Client: The target is a protein-tyrosine phosphatase from Bifidobacterium, with this sequence: MKVLFVCTGNICRSPMGELLLPRYFDDPSITADSAGTRGLIDHEIDPSSAKLLAADGIDSSTFRSKRITPQLANEADLILCFEPHQRQDIATIAPRAGRHTFLLTDFANMCTYCAQQGYLEGSTRAEHLASVIDNASMIRPMLPAPLTIEDPHRKDFPVFQKAHDQICQALHIIANATK

The starting nanobody is: QVQLVESGGGPVEAGGSLRLSCAASGRTEDINRMAWFRQAPGKEREFLSVLNIEDDTTSIADSVKGRFTMSRDPAKITVYLQMNGLKPEDTAVYYCAASTLVYFGDGNGWKIKIDWGQGTQVTVSS

Co-folded model of the target and the binder:
């Protein structure tokens, strides 16, 4: 299963999602990647995001940014973004990918709901995640207004810290619900 | 628990109109959203429209935009689906759903409960 994190620039938020995911998921069949809807090409991760990841014991020195393409969006099994406009942009360039594209916080809530209802099929985390995706069309419209993760680009370090903590907490919720 | 009862289905000729109703009862004070779905024979259940109870804003699926309209009775927890320009492909069982916010959990979580009605059949003939 390929999980693609998508923000705007692919230097602040989505690299943190990509590089943090292996810390939370114990299924080696699940791989992470990231891109930006207006992604910078071949740039390093933002220094503030790198600092936060280094505090987590994660090396980001080899990370290079990229722009999302229809091929990348369609090849992903799950796309996780941070603001509603990012999901809209993905659906514009790759309409079929819209069915597996969610805000990270919405997906965490859907995972919790599916686990509570007994909707998770199979025995692996990848199978449980696929079950959440399959049930999403009946759950997503019923969710409360989504919590977005603010773009920290060109803002003070506390905004980066908050985005990092929100990503970690969402990944923890997903990992716990789908274990 | 919330109980939902759909009504207003039945046979209709192509090009015709129907108005579906869904009356909510039971613990209705915590209902956050109400929605219409449908399920055609051999197909998965399809989202049609959702209404936010707090502010009466609605969202409608692109497949029925311009033909279907969702509204509610402000005096009751009753929602309506006005269906115009009906086509044979609109033949389905139509379901009402309600979501309740049970509590705002610590950190990043909402606990929600979704209740479903039994459905009302709509049959559109040529």
């Amino acid at each position: 299963m390929k999980v693609l994190f998508v923000c705007t620039g692919n230097i602040c938020r989505s690299p943190m999602g990509e590089l943090l995911l292996p810390r939370y998921f114990d299924d080696p069949s699940i791989t992470a990647d990231s891109a930006g809807t207006r992604g910078l090409i071949d740039h390093e991760i933002d220094p503030s995001s790198a600092k936060l990841l280094a505090a987590d014991g994660i090396d980001s020195s080899t990370f290079r940014s990229k722009r999302i393409t229809p091929q990348l969006a369609n090849e992903a099994d799950l796309i996780l973004c941070f603001e509603p406009h990012q999901r809209q942009d993905i659906a514009t360039i790759a309409p079929r990918a819209g069915r597996h594209t969610f805000l990270l916080t919405d997906f965490a809530n859907m995972c919790t709901y599916c686990a509570q209802q007994g909707y998770l099929e199979g025995s692996t985390r990848a199978e449980h995640l696929a079950s959440v995706i399959d049930n999403a069309s009946m759950i997503r419209p019923m969710l409360p207004a989504p919590l977005t993760i603010e773009d920290p680009h060109r803002k003070d370090f506390p905004v980066f810290q908050k985005a990092h903590d929100q990503i970690c907490q969402a990944l923890h919720i997903i990992a716990n619900a789908t274990k | 628990q919330v109980q939902l009862v759909e009504s207003g289905g039945g046979p209709v000729e192509a090009g015709g109109s129907l108005r579906l109703s869904c009356a909510a009862s039971g613990r209705t004070e915590d209902i956050n959203r109400m929605a219409w779905f449908r399920q055609a024979p051999g197909k998965e259940r399809e989202f049609l429209s959702v209404l936010n109870i707090e502010d009466d804003t609605t969202s409608i699926a692109d497949s029925v935009k311009g033909r279907f309209t969702m509204s509610r009775d402000p005096a009751k927890i009753t929602v309506y689906l006005q269906m115009n320009g009906l086509k044979p492909e609109d033949t389905a069982v139509y379901y009402c759903a309600a979501s309740t916010l049970v509590y705002f959990g610590d950190g990043n979580g909402w606990k929600i409960k979704i209740d479903w009605g039994q459905g009302t059949q709509v049959t559109v003939s040529s």

Consultant: Every structure and outcome here comes from computational prediction, and none has been tested by experiment.

Client: Numbering straight along each chain, what does S99F in the nanobody's CDR3 do?

Consultant: It is expected to make a much weaker binder. S99 lies against the target's M142 and hydrogen bonds to its backbone, whereas the variant has no reliable predicted pose. Phenylalanine cannot make that bond, and its ring probably needs more room than the site offers.

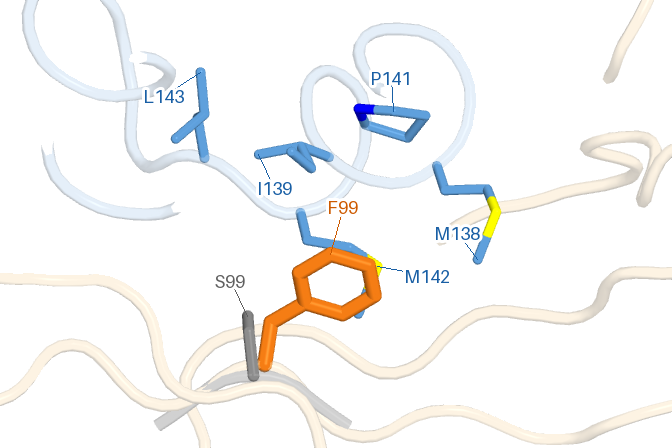
S99F overlaid on the earlier design's pose near target residues P141, M142 and L143, with the old side chain gray, the new one orange and the target's residues blue. Each close-up shows one of several predicted models, with close polar atoms joined by dashes; the text counts only contacts that most of the models share.

Client: What about W110Y, also in CDR3?

Consultant: This variant is expected to be a stronger binder, and it becomes the running best. W110 only grazes the target's N109. Tyrosine hydrogen bonds to N109 and rests against both it and the target's P144, while the binder's I112 gains contact with M142. The smaller ring may let this stretch of loop settle closer.

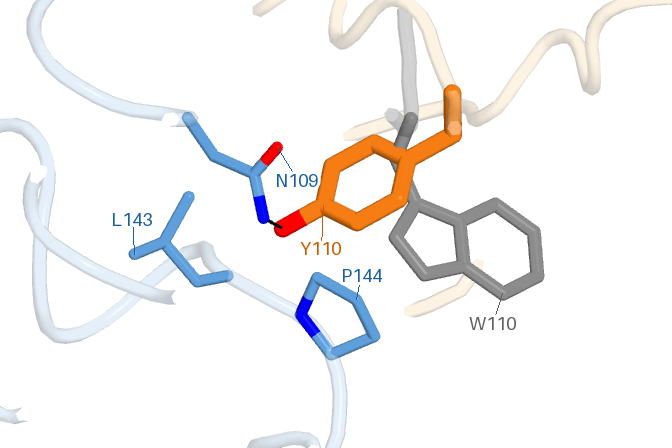
W110Y with target residues N109, L143 and P144.

Client: Keeping Y110, what happens with K111P next door?

Consultant: The prediction is a weaker binder. K111 touches the target's Q116, while proline meets its T112 instead. The binder's Y110 also shifts, trading its side-chain contacts with N109 for a backbone hydrogen bond to that residue and a contact with the target's L147. Proline restricts the backbone, so it may bend the loop into a less suitable shape.

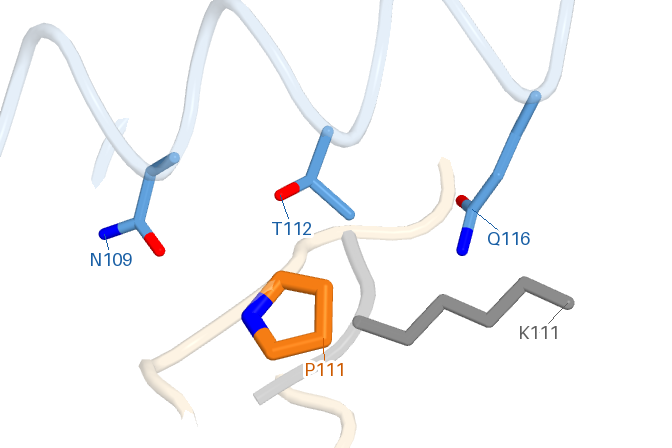
K111P with target residues N109, T112 and Q116.

Client: How does A35V in CDR1 fare?

Consultant: A much weaker binder is expected. A35 sits against the target's M142, and with valine there the complex cannot be modelled with confidence. Although both residues are nonpolar, valine's extra methyl groups probably take up space that the methionine needs.

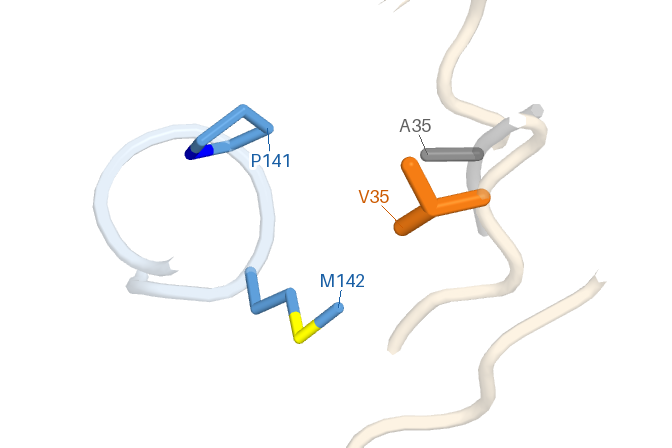
A35V with target residues P141 and M142.

Client: And R33I, in the same loop?

Consultant: That is predicted to bind much more weakly. R33 lies along the target's M142 and L143 and hydrogen bonds to the L143 backbone. The isoleucine variant has no dependable pose. Those target side chains are hydrophobic, but the backbone beside them seems to need a polar partner, which isoleucine cannot supply.

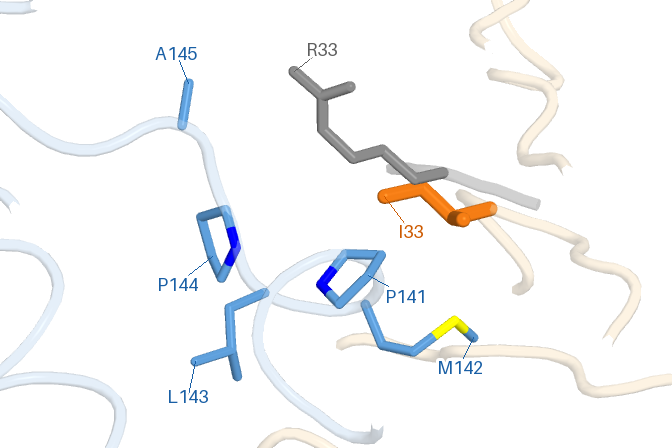
R33I beside the target's P141 to A145 stretch.

Client: What does N32W do, one position earlier?

Consultant: We would expect a far weaker binder. N32 hardly reaches the target's P144, while tryptophan contacts both L143 and P144, and the binder's R33 gains a hydrogen bond to the target's P141 backbone. However, the binder's R33 and A97 lose contact with M142, and its K111 leaves Q116. The large ring seems to win surface at the edge by disturbing the fit at the center.

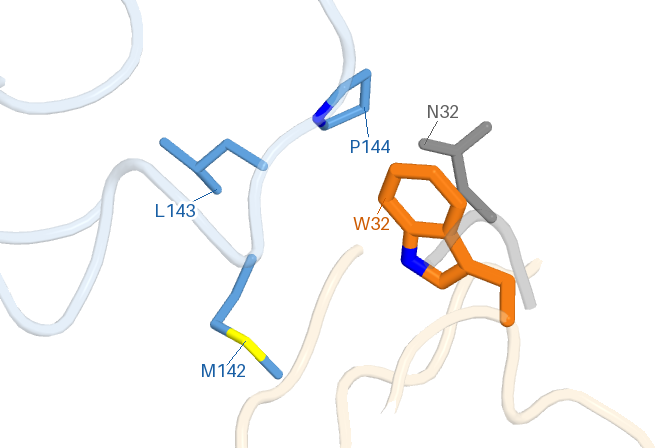
N32W with target residues M142, L143 and P144.

Client: What if S99F is made with Y110 in place?

Consultant: It is again expected to be a much weaker binder. S99 still touches the target's M142 and bonds to its backbone in the running best, and phenylalanine again leaves no credible pose. The mutation at 110 apparently does nothing to make room at 99.

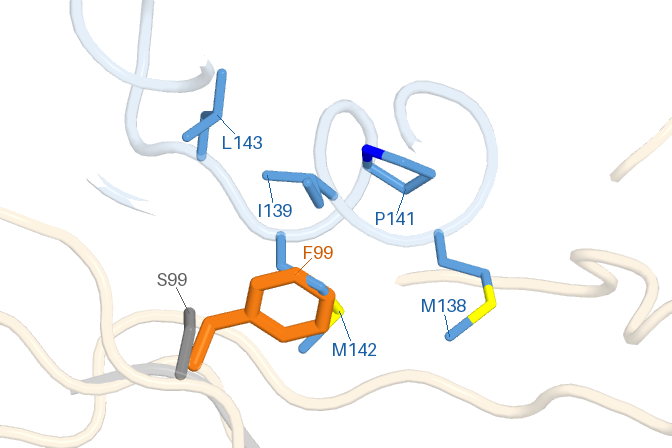
S99F overlaid on the earlier design's pose, near target residues M138, I139 and M142.

Client: How about Y110M?

Consultant: Predicted binding is about the same, so the running best keeps tyrosine. Methionine holds on to the target's P144 but gives up the hydrogen bond and other contact with N109, and the binder's I112 loses M142. That suggests the hydrogen bond is dispensable. What tyrosine and methionine share is a slimmer side chain than tryptophan and contact with P144, which may matter more.

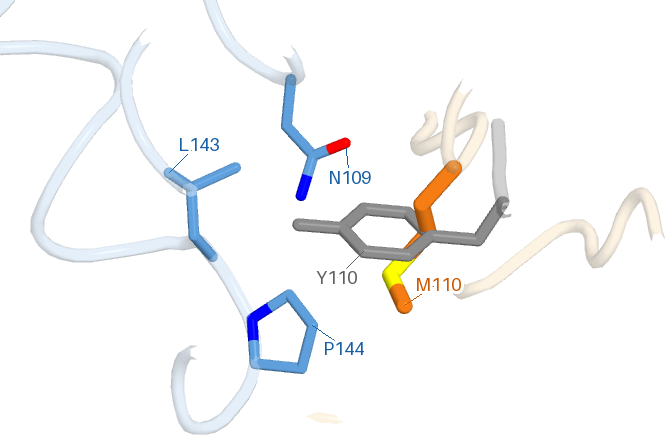
Y110M with target residues N109, L143 and P144.

Client: What comes of S99W?

Consultant: A much weaker binder, according to the prediction. Serine's contact and hydrogen bond with the target's M142 give way to a complex with no trustworthy pose. Tryptophan has a hydrogen bond donor, but on a bulky, rigid ring. As with phenylalanine, crowding is the likely problem.

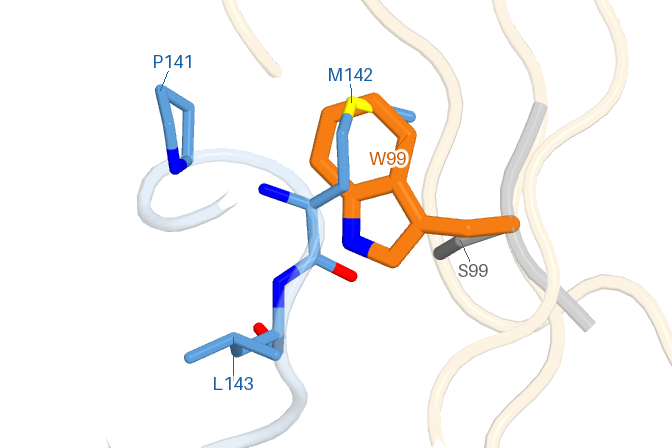
S99W overlaid on the earlier design's pose, with target residues P141, M142 and L143.

Client: And I112E in CDR3?

Consultant: This variant is expected to bind far more weakly. I112 nestles among the target's Y113, M142 and L143, and no convincing pose emerges with glutamate. A charged group pays heavily for leaving water, and this largely nonpolar patch probably offers little in return.

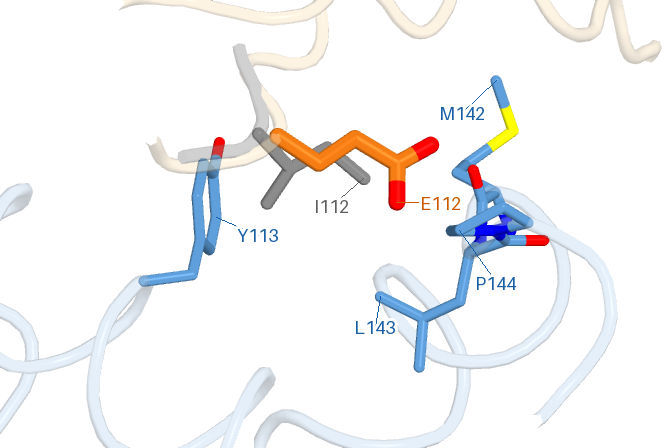
I112E overlaid on the earlier design's pose, with target residues Y113, M142 and L143.

Client: What about I114L, farther along CDR3?

Consultant: It is predicted to be a much weaker binder. I114 touches the target's Y113, I139 and M142. Leucine keeps Y113 and M142 but misses I139, and the binder's A97 loses M142 as well. The two side chains have the same size and branch at different points, so exact shape appears to count here.

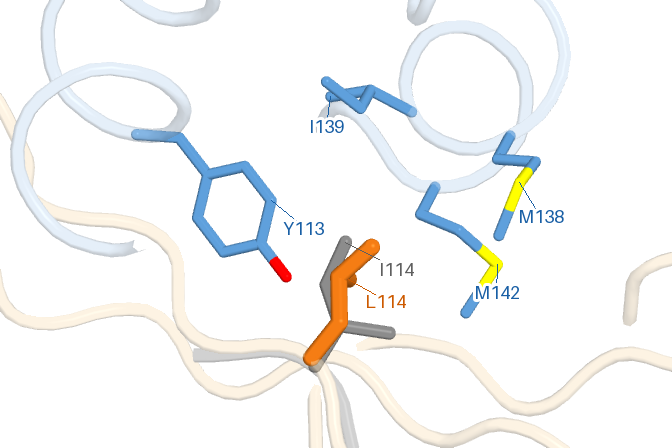
I114L with target residues Y113, I139 and M142.

Client: Back in CDR1, how does R33N do?

Consultant: Little change in binding is expected, and R33 stays. Asparagine lacks arginine's broader contact with the target's M142 and L143, but it keeps a hydrogen bond to the L143 backbone and adds another to the P141 backbone. Set beside R33I, this suggests that bonding to the target's backbone matters more than length or positive charge.

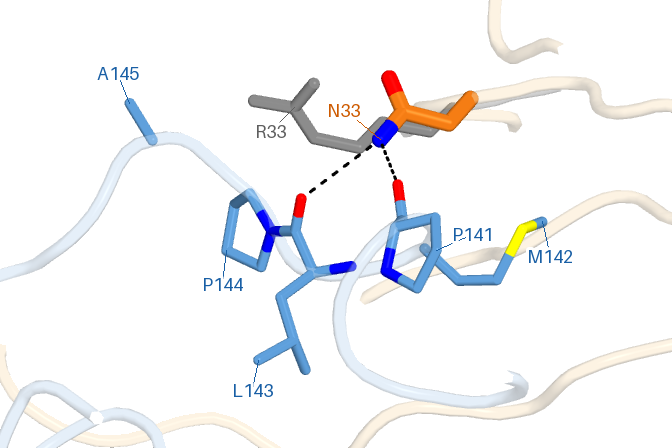
R33N beside target residues P141, M142 and L143.

Client: What is the outcome for I112Y?

Consultant: Expect a much weaker binder. Tyrosine keeps isoleucine's contact with the target's L143, but touches N109 in place of Y113 and M142. The binder's Y110 loses its hold on N109, and its L101 comes away from P144. The ring probably cannot fit where isoleucine does and displaces its neighbors. Together with glutamate, it points to a site suited to a compact hydrophobic residue.

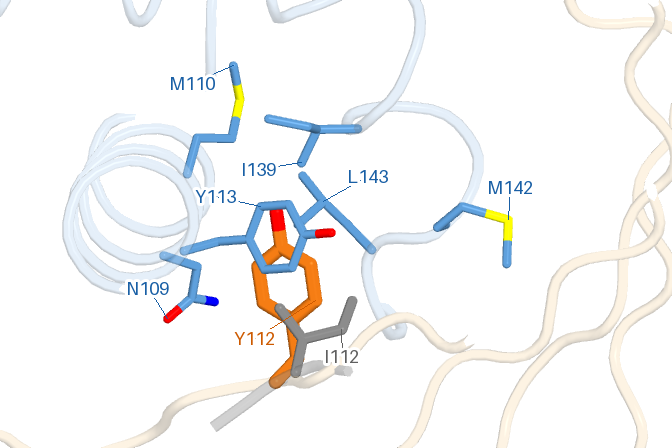
I112Y with target residues N109, Y113, M142 and L143.

Client: And I114V?

Consultant: Predicted binding is much weaker. Isoleucine spans the target's Y113, I139 and M142, while the valine variant cannot be placed with confidence. Valine branches in the same way but is a carbon shorter, so it may leave a gap. Given the leucine result, both reach and branching seem necessary.

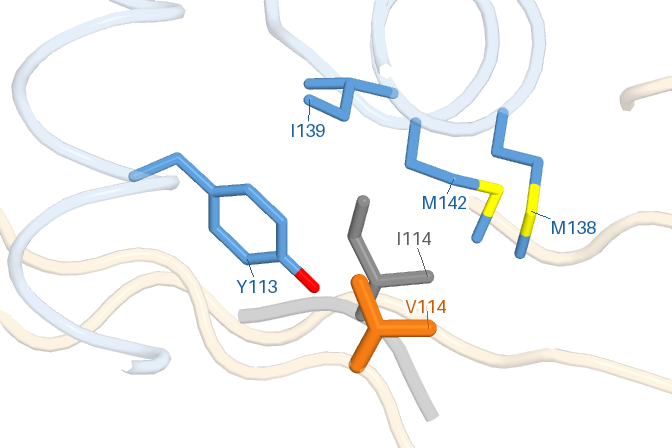
I114V with target residues Y113, I139 and M142.

Client: What does I114P give?

Consultant: It too is expected to be a far weaker binder. The predicted pose becomes too uncertain to say what replaces isoleucine's contacts with the target's Y113, I139 and M142. Proline's ring folds back onto its own backbone, so it probably falls short of that patch and may distort CDR3 as well.

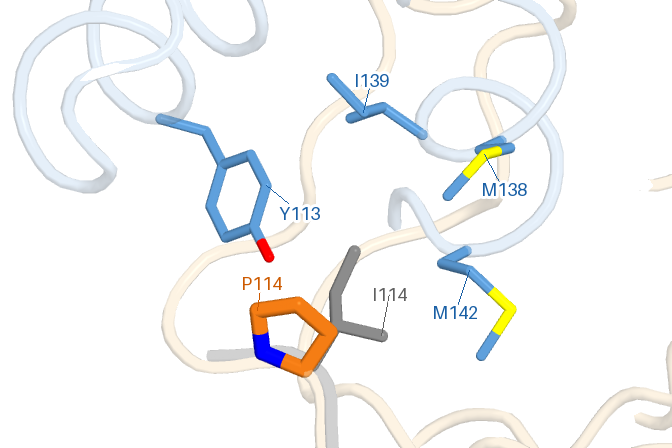
I114P overlaid on the earlier design's pose, with target residues Y113, I139 and M142.

Client: How does K111S compare?

Consultant: It is expected to bind about as well as the running best, which keeps K111. Lysine lies against the target's Q116 and serine only brushes it, so that contact seems to contribute little. This also supports the idea that proline's trouble at 111 comes from its backbone constraint rather than the loss of lysine.

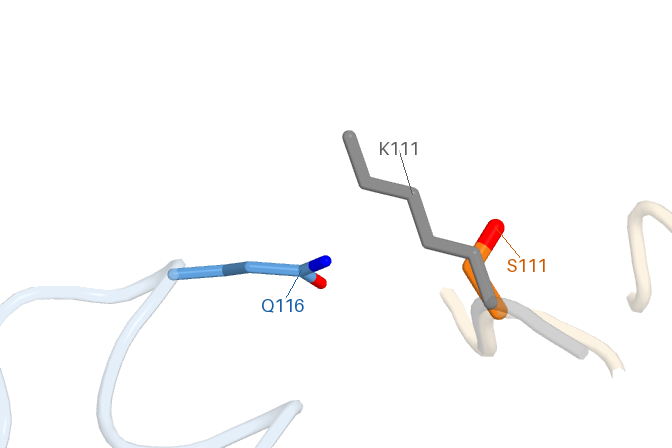
K111S with target residue Q116.

Client: What about N108L in CDR3?

Consultant: A stronger binder is expected, and this variant becomes the running best. N108 hydrogen bonds to the target's Q169 in the starting design, but with Y110 present it scarcely touches it. Leucine settles against the target's T105, Q169 and A170, all in helices. It probably helps by covering their nonpolar parts, replacing a polar group that was doing little.

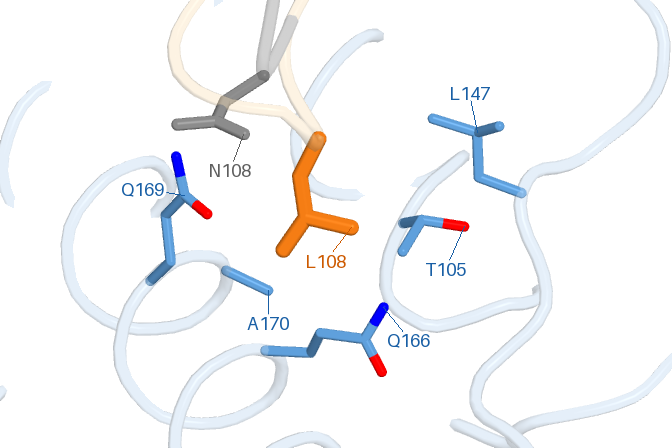
N108L, with the old binder overlaid on the new pose, near target residues T105, Q169 and A170.

Client: Which design is best overall?

Consultant: The one carrying W110Y+N108L, which is expected to be a much stronger binder than the starting nanobody and has a confidently predicted interface. In it, Y110 touches the target's N109, L143 and P144, and hydrogen bonds to N109 through its own backbone. Its sequence is: QVQLVESGGGPVEAGGSLRLSCAASGRTEDINRMAWFRQAPGKEREFLSVLNIEDDTTSIADSVKGRFTMSRDPAKITVYLQMNGLKPEDTAVYYCAASTLVYFGDGLGYKIKIDWGQGTQVTVSS

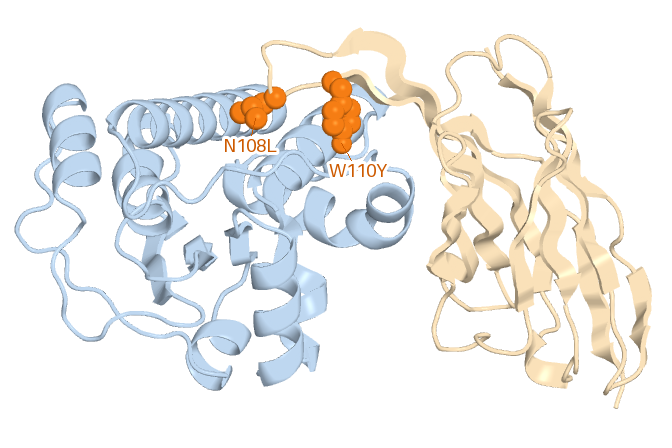
The whole final complex, with the target pale blue, the binder pale orange and the side chains that differ from the start as orange spheres.

Client: So what does this target want from a binder?

Consultant: The predictions favor a close fit around the target's M142, which the binder surrounds with R33, A35, F37, A97, S99, I112 and I114. The framework joins in, with F37 and R45 against the target's M138 and F47 against P141, though no variant tests those positions.

In that core, the preference is for small residues at binder positions 35 and 99, alanine and serine, with serine bonding to the target's backbone. Position 33 suits a hydrogen bond donor, either arginine or asparagine. Isoleucine is favored at 112 and 114, where it meets the hydrophobic patch formed by the target's Y113, I139, M142 and L143.

The predicted gains lie outside the core: tyrosine or methionine at binder position 110, reaching the target's P144, and leucine at 108, covering its T105, Q169 and A170. Position 111 accepts lysine or serine.

The predictions argue against added bulk at 32, 35 or 99, losing the polar group at 33, a charge or an aromatic ring at 112, and proline at 111 or 114. At 114, even leucine and valine are best avoided.